The surface this binder covered was a long, mostly helical face of the bacterial exodeoxyribonuclease 7 small subunit, rich in leucine, valine and phenylalanine, with glutamates scattered among them. Nothing here was tested at the bench: the structures and all effects on binding were computed.

The target sequence was: MPKSTRFEDALGELESIVKSLESGDPSLEQSLEQFERGVSLARFCQQSLKEAEQKVQILMDDKDVETLEAFDESSE

The starting design, a 70-residue minibinder with two helices, was: SSEKNIKKLKELIKIYDKVQKLAKKEAKKVKEEVNSEGSSVSEIRKGFAKILKIKLISIIIKAMIISIQQ

Folding the sequences together gives this model.
């Protein structure tokens, strides 16, 4: 399953949890459970973004390496 | 457009740093409220919502930063 789809689903669920907590409907125990879920979702999103950020840096470096590969691949 | 993107990126990074600091401050505040004699459930719930909202904003900003870098 694509990570971007799971990332968007996690953001949606996180937003829903925020709205639920703001509504005042959950009990204290339900609020703790939703908060724990929200923290887990946020952690997943943050990790997904960290991985995406690392890929962007690699792609930027690959463009520089690709240019170097056109002239002098690894042998220089 | 490249210069516009760089300016936008710098601005977003500044906002991201501020949001991260705010998230830490709010998390500390809520931990103290939870550990104290359980005052209002409403106040604790509002604190949870605020922490998650700040984290959500931080995630969105980080995603925008990465999108501009692409």
């Amino acid at each position: 399953m694509p990570k971007s789809t799971r990332f968007e689903d996690a953001l949606g669920e996180l937003e829903s949890i925020v709205k639920s907590l703001e509504s005042g409907d959950p009990s204290l125990e339900q609020s703790l459970e939703q908060f724990e879920r929200g923290v887990s979702l946020a952690r997943f999103c943050q990790q997904s973004l960290k991985e995406a950020e690392q890929k962007v840096q690699i792609l930027m470096d690959d463009k520089d390496v690709e240019t170097l590969e056109a002239f002098d691949e690894s042998s220089e | 457009s490249s210069e516009k993107n760089i300016k936008k990126l710098k601005e977003l990074i500044k906002i991201y740093d501020k949001v991260q600091k705010l998230a830490k401050k709010e998390a500390k505040k809520v931990k103290e409220e939870v550990n104290s004699e359980g005052s209002s459930v409403s106040e604790i719930r509002k604190g949870f919502a605020k922490i998650l909202k700040i984290k959500l904003i931080s995630i969105i900003i980080k995603a925008m930063i990465i999108s501009i870098q692409q």

Each mutant was made from and compared with the best design at that point, which I call the parent sequence. The starting design could not be placed reliably on the target, so its contacts were unknown.

With I66K in place, predicted binding fell. The mutation put a flexible, charged lysine in place of an isoleucine near the end of the binder's second helix. Neither version had a dependable pose, so the loss of a useful hydrophobic surface was only a plausible explanation.

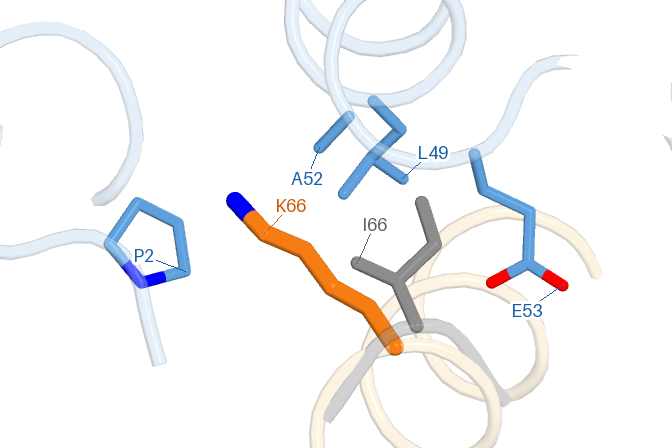
I66K near target Leu49, Ala52 and Glu53, with the old binder laid onto the new pose, the old side chain gray, the new one orange and target residues blue. Only one of the repeated predictions is pictured each time, with dashes for its possible hydrogen bonds; only those that persist from model to model count as bonds in the text.

With L52E, the binder was predicted to hold the target less firmly. Binder Leu52 sat midway along the second helix, and its partners remained uncertain. Glutamate is costly to strip of water, so it would be a poor substitute wherever leucine met a nonpolar surface.

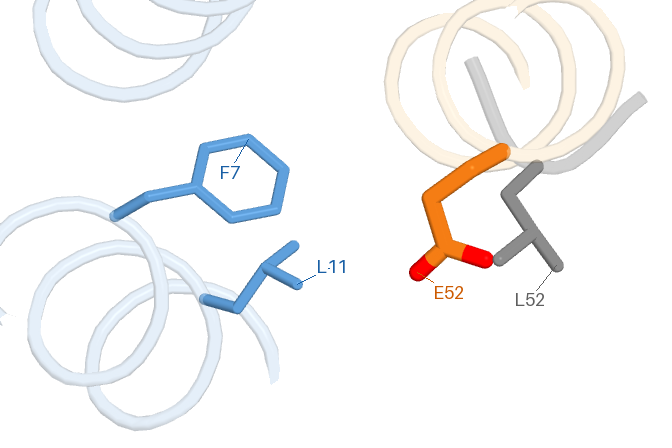
L52E with target Phe7 and Leu11, the old binder overlaid on the new pose.

L52M rendered the binder less sticky toward the target in the prediction. Methionine kept the hydrophobic character and roughly the size of leucine, but gave up its branch. There were no trustworthy contacts to inspect, though the result suggested that shape mattered here as well as greasiness.

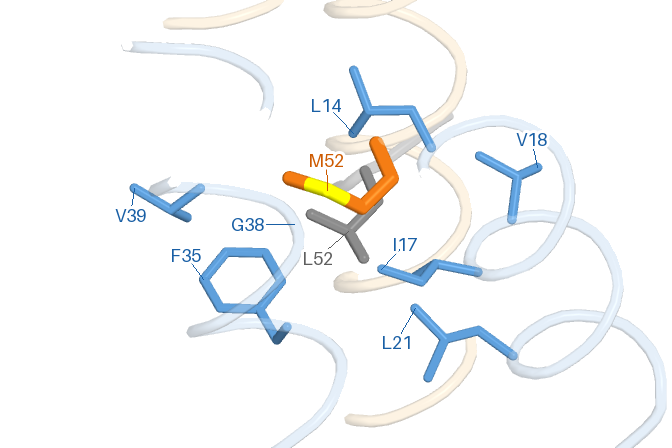
L52M among target Leu14, Val18, Phe35 and Val39.

The binder bearing L52A+K53M+K55P was computed to underperform the parent sequence. This shrank the leucine, removed two positive charges and put a proline inside the second helix, where it could not donate a backbone hydrogen bond. Any of these could have hurt, and the pose stayed unresolved.

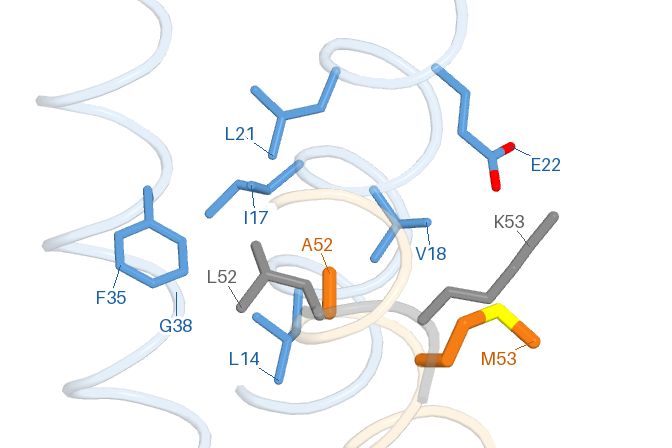
The L52A+K53M portion of the mutant, near target Val18, Leu21, Glu22 and Phe35.

With K62N in place, predicted binding stayed about level, and the parent sequence was kept. A long, positive side chain late in the second helix became a short, neutral amide. Apparently the charge was dispensable in this background, although no reliable placement showed why.

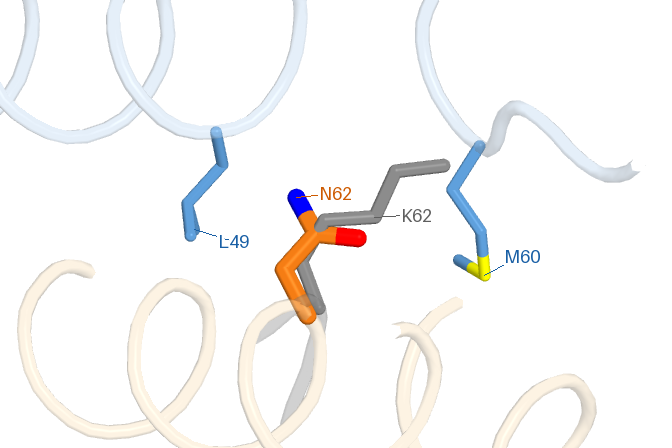
K62N with target Leu49 and Met60, the old binder superposed on the new pose.

With A49W, the modelled hold on the target weakened. A small, helix-friendly alanine in the binder's second helix gave way to the bulkiest side chain. The contacts were uncertain, but if this spot had to approach the target closely, an indole ring could have kept the surfaces apart.

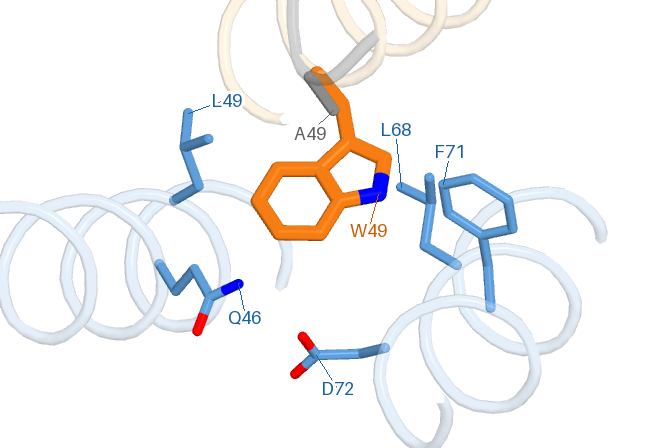
A49W near target Gln46, Leu49, Leu68 and Phe71, the old binder laid onto the new pose.

K62R left the binder about as sticky as before in the prediction, and was not carried forward. Arginine preserved the charge and offered more hydrogen-bond donors, without settling the pose. Together with the asparagine result, this suggested that binder position 62 tolerated quite different polar residues.

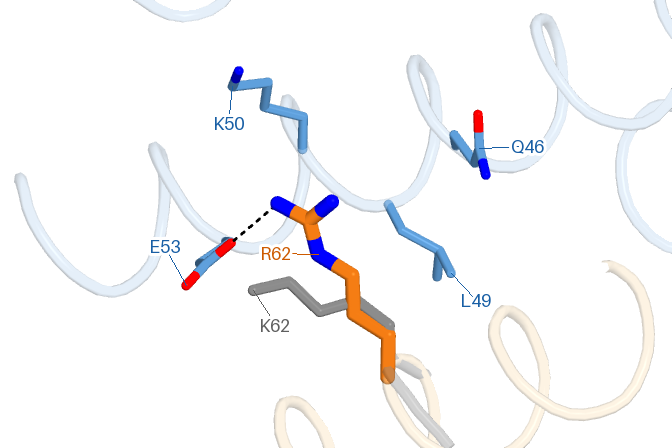
K62R beside target Gln46, Leu49, Lys50 and Glu53.

The binder bearing F48N fell short of the parent sequence in predicted binding. An aromatic ring on the second helix became a small amide with a weak preference for helices. Lost nonpolar area or a less stable helix could have explained it, but the docking was too uncertain to say.

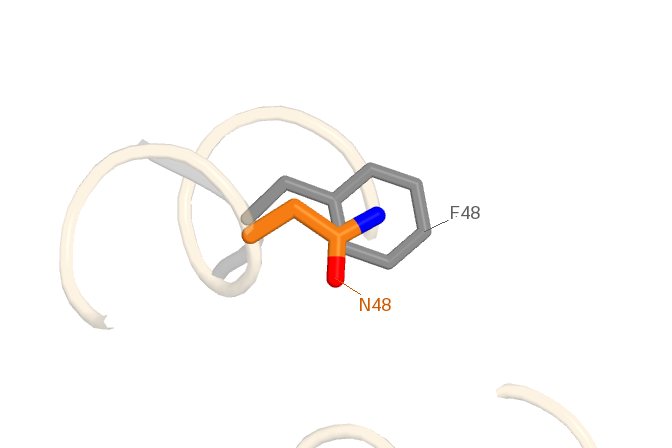
F48N with the old binder overlaid on the new pose and no target residue close enough to draw.

With L52Y in place, computed binding dropped. Tyrosine brought a broad ring and a hydroxyl to the middle of the second helix. Again no firm pose emerged, but the result fitted a preference for the compact, branched shape of leucine.

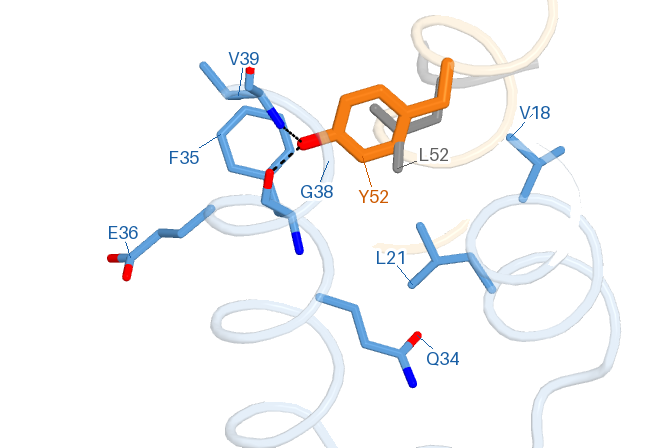
L52Y among target Val18, Leu21, Phe35 and Gly38.

With F48Y+L52M+I59M, the binder was expected to grip the target less firmly. Along the second helix, the mutations added a hydroxyl to a ring and exchanged two branched side chains for flexible ones. L52M had already hurt alone and might have sufficed. With no settled contacts, the other two could not be judged.

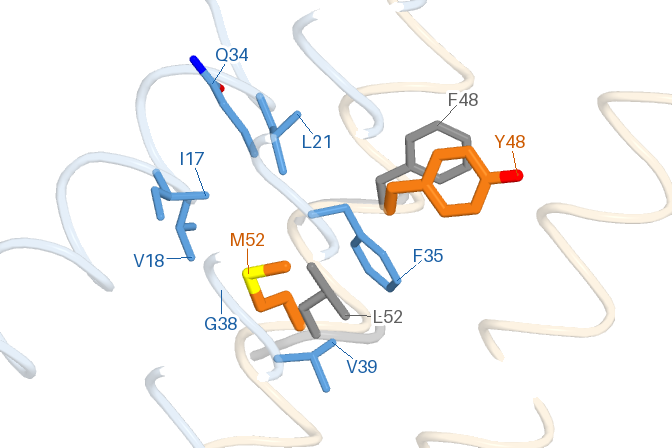
The F48Y+L52M portion near target Leu21, Phe35 and Val39, the old binder superposed on the new pose.

A49R made the modelled binder less sticky toward the target. Extra positive charge might seem suited to an acidic protein, but arginine, like tryptophan, is much larger than alanine. Limited room at binder position 49 would account for both results, though no dependable pose confirmed it.

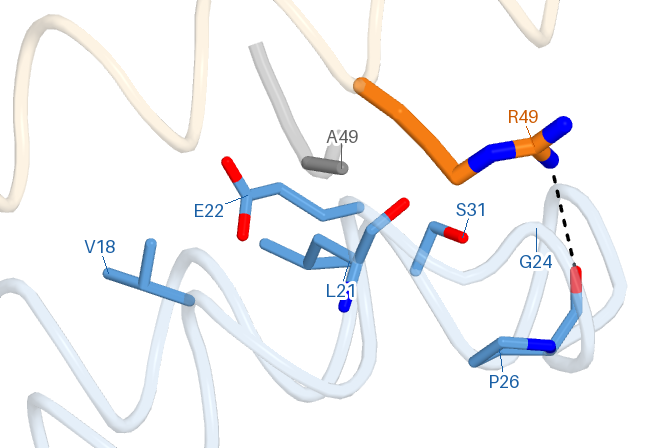
A49R near target Leu21, Glu22, Gly24 and Pro26.

The binder bearing F48V was predicted to underperform the parent sequence. Valine kept the position nonpolar, yet shared asparagine's small size and modest helix preference. The placement remained doubtful, so I could infer only that being hydrophobic was not enough here.

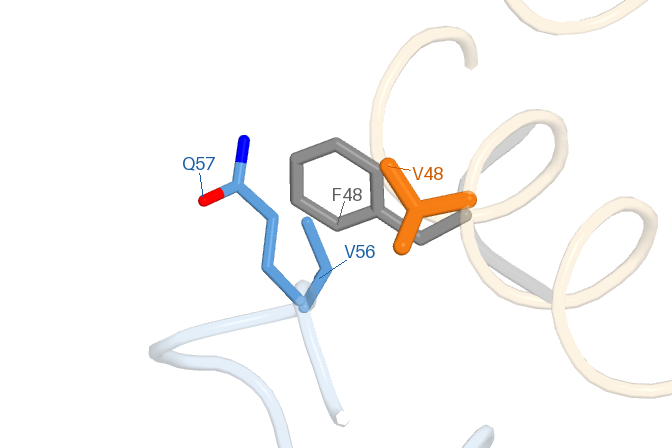
F48V with target Val56 and Gln57, the old binder laid onto the new pose.

With R45W in place, predicted binding declined. Early in the binder's second helix, a flexible, charged hydrogen-bond donor became a rigid, largely nonpolar ring system. The polar tip of arginine may have been useful, although neither version docked well enough to identify a partner.

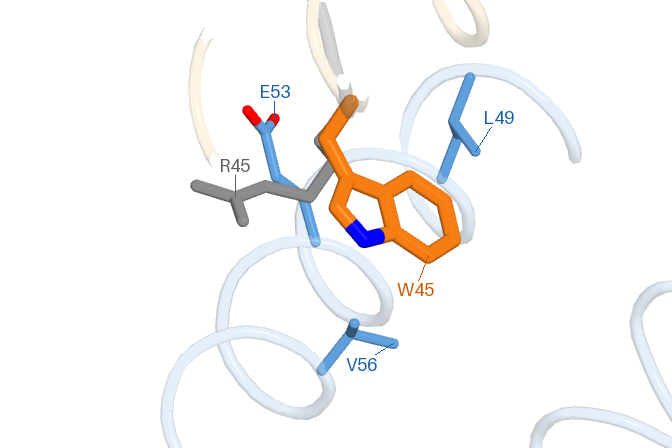
R45W near target Leu49, Glu53 and Val56, the old binder overlaid on the new pose.

With L52F, the binder held the target less firmly in the computation. Phenylalanine lacks tyrosine's hydroxyl, so that group alone was unlikely to explain the earlier loss. The contacts were still undefined, but charged, flexible and aromatic replacements had now all lost to binder Leu52.

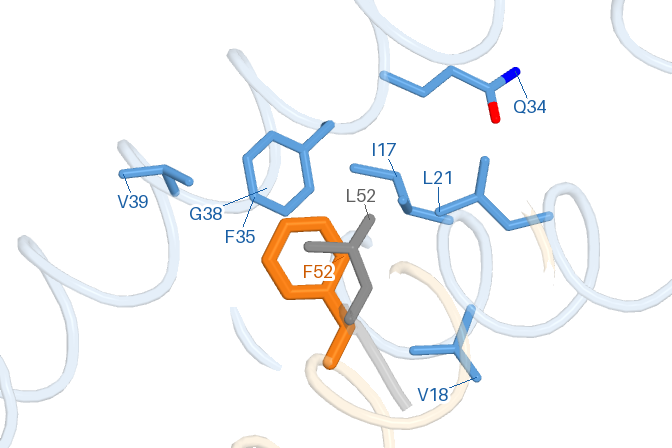
L52F among target Ile17, Leu21, Phe35 and Val39.

K24A+F48I+K53R rendered the binder stickier toward the target in the prediction, and this mutant became the parent sequence. It also gave a pose clear enough to interpret. On the second helix, binder Ile48 rested against target Ser31 and Phe35, while binder Arg53 lay against target Val18 and formed a salt bridge with target Glu22. Binder Ala24, on the first helix, made no consistent contact with the target.

The chemistry made sense: isoleucine offered more nonpolar reach than valine, and arginine could cover a hydrophobic residue with its stem while pairing its tip with a carboxylate. Alanine might have steadied the first helix. Since the mutations arrived together, none could be given the credit alone.

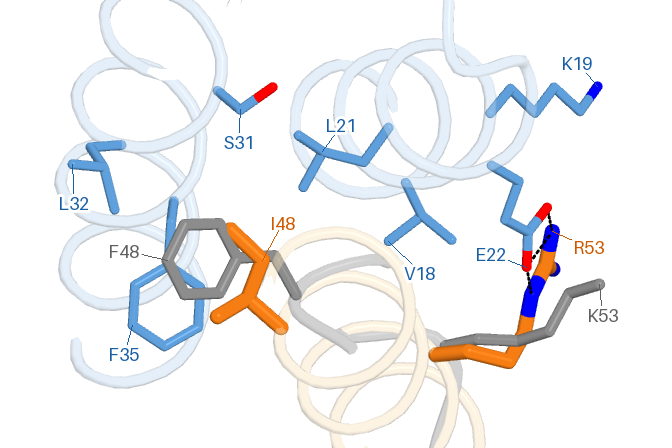
The F48I+K53R portion of the mutant, with target Val18, Glu22, Ser31 and Phe35.

The binder bearing I60Q outperformed the parent sequence by a wide predicted margin and replaced it. Neither isoleucine nor glutamine at this second-helix position touched the target consistently. The new contacts appeared several turns away, where binder Arg45 gained a hydrogen bond to the backbone of target Gly24 and packing against target Leu28.

Local contacts therefore did not explain the large gain. One possibility was that replacing a hydrophobic residue with a polar, helix-friendly one changed how the binder's helices settled, or discouraged a competing way of docking.

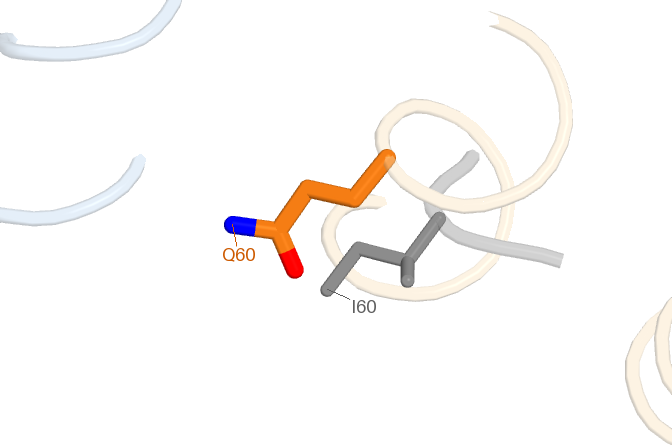
I60Q, with no target residue near enough to be drawn.

With R45L in place, predicted binding fell sharply, so arginine stayed. Binder Arg45 had hydrogen-bonded to the backbone of target Gly24 and Pro26, both in a loop, while leaning on target Leu28. Leucine's side chain could make no such bonds. The binder adopted a different pose, with its Leu45 against target Leu14, Phe35 and Gly38.

Those new hydrophobic contacts did not make up the loss. I inferred that the directional hydrogen bonds helped fix the binder's position along the target, which would also fit the earlier result with tryptophan.

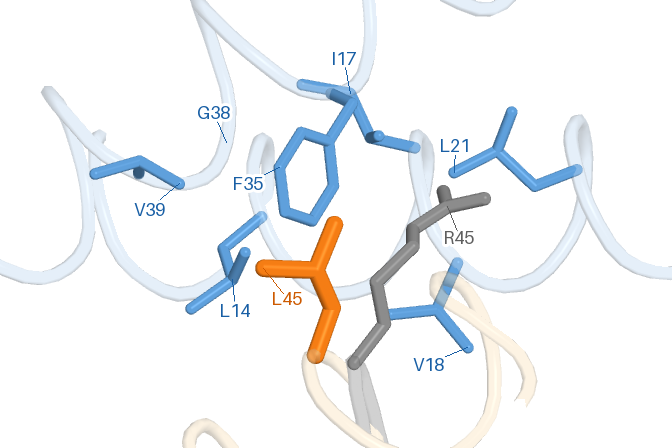
R45L near target Leu14, Phe35 and Gly38, the old binder superposed on the new pose.

With Y16I, the binder was predicted to hold the target less firmly, and the mutation was dropped. Both side chains reached from the first helix to target Phe71, but other contacts shifted. Binder Leu56 exchanged target Leu11 for Val18, binder Ala27 met target Glu76, and binder Ile66 met target Ala52. Tyrosine's ring may have suited the target phenylalanine better, or supported a better seating of the helices. Either way, picking up contacts did not guarantee an improvement.

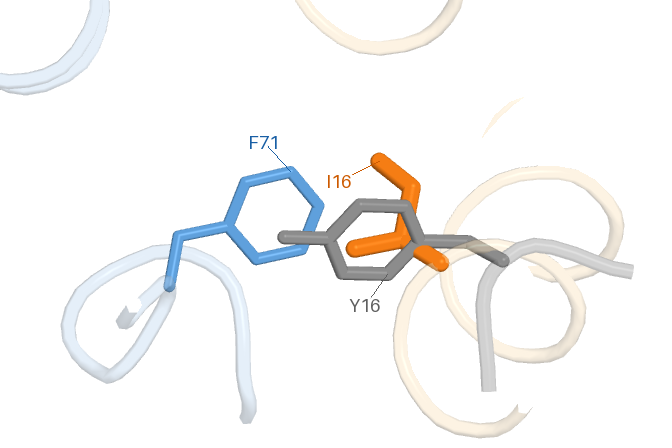
Y16I beside target Phe71.

D17N made the binder stickier toward the target in the prediction, and it was kept. Neither aspartate nor asparagine at this first-helix position made a lasting target contact, so the interface offered no direct explanation. The mutation removed a negative charge with little change in size, which could have eased longer-range repulsion from the acidic target.

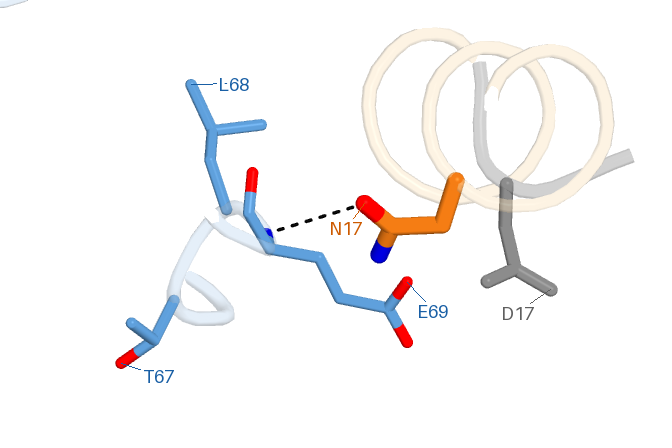
D17N with target Thr67, Leu68 and Glu69.

The best design overall carried D17N+K24A+F48I+K53R+I60Q. It was predicted to bind far better than the starting design, with a confidently modelled interface.

Its sequence was: SSEKNIKKLKELIKIYNKVQKLAAKEAKKVKEEVNSEGSSVSEIRKGIAKILRIKLISIQIKAMIISIQQ

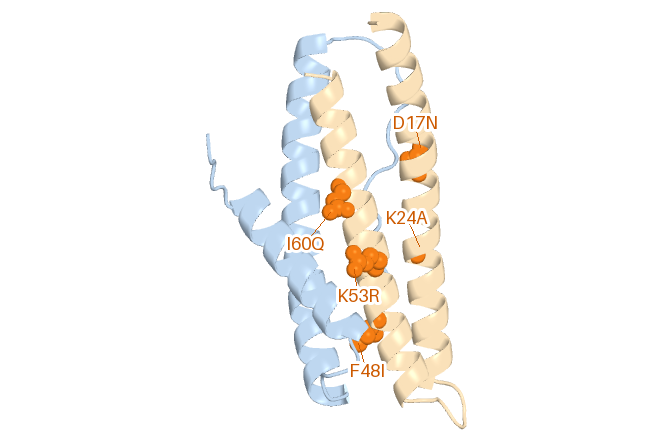
The whole final complex, with the target pale blue, the binder pale orange and the side chains changed by D17N+K24A+F48I+K53R+I60Q as orange spheres.

What the predictions favored against this target was a long helix presenting a mostly aliphatic stripe. At its center, binder Ile48, Ile51 and Leu52 gathered around target Phe35, and Leu52 also covered target Gly38 and Val39. Binder Ala49 sat against target Leu21 and Glu22. In hindsight, close packing there could explain why leucine was preferred at 52 and a small residue at 49.

The stripe continued with binder Leu56 against target Leu11, Leu14 and Glu15, binder Ile59 against target Phe7, Ala42, Cys45 and Gln46, and binder Ile66 against target Leu49, Ala52 and Glu53. Branched hydrophobic residues appeared to suit these sites, although 56 was never varied and 59 never alone. On the first helix, binder Ile13 touched target Leu68, and tyrosine was favored over isoleucine at binder position 16.

Beside the stripe, the predictions favored arginine at binder position 45, bonding to the target's loop backbone. The best design also paired binder Arg53 with target Glu22 and binder Lys62 with target Glu53, though the former was never tested alone and position 62 had accepted asparagine or arginine in the starting background. Away from direct contact, neutral amides were favored at binder positions 60 and 17.

The changes to avoid, by these predictions, were hydrophobic replacements for binder Arg45, small residues at 48, bulk at 49, departures from leucine at 52 and lysine at 66. Proline within the binding helix was also suspect on general chemical grounds.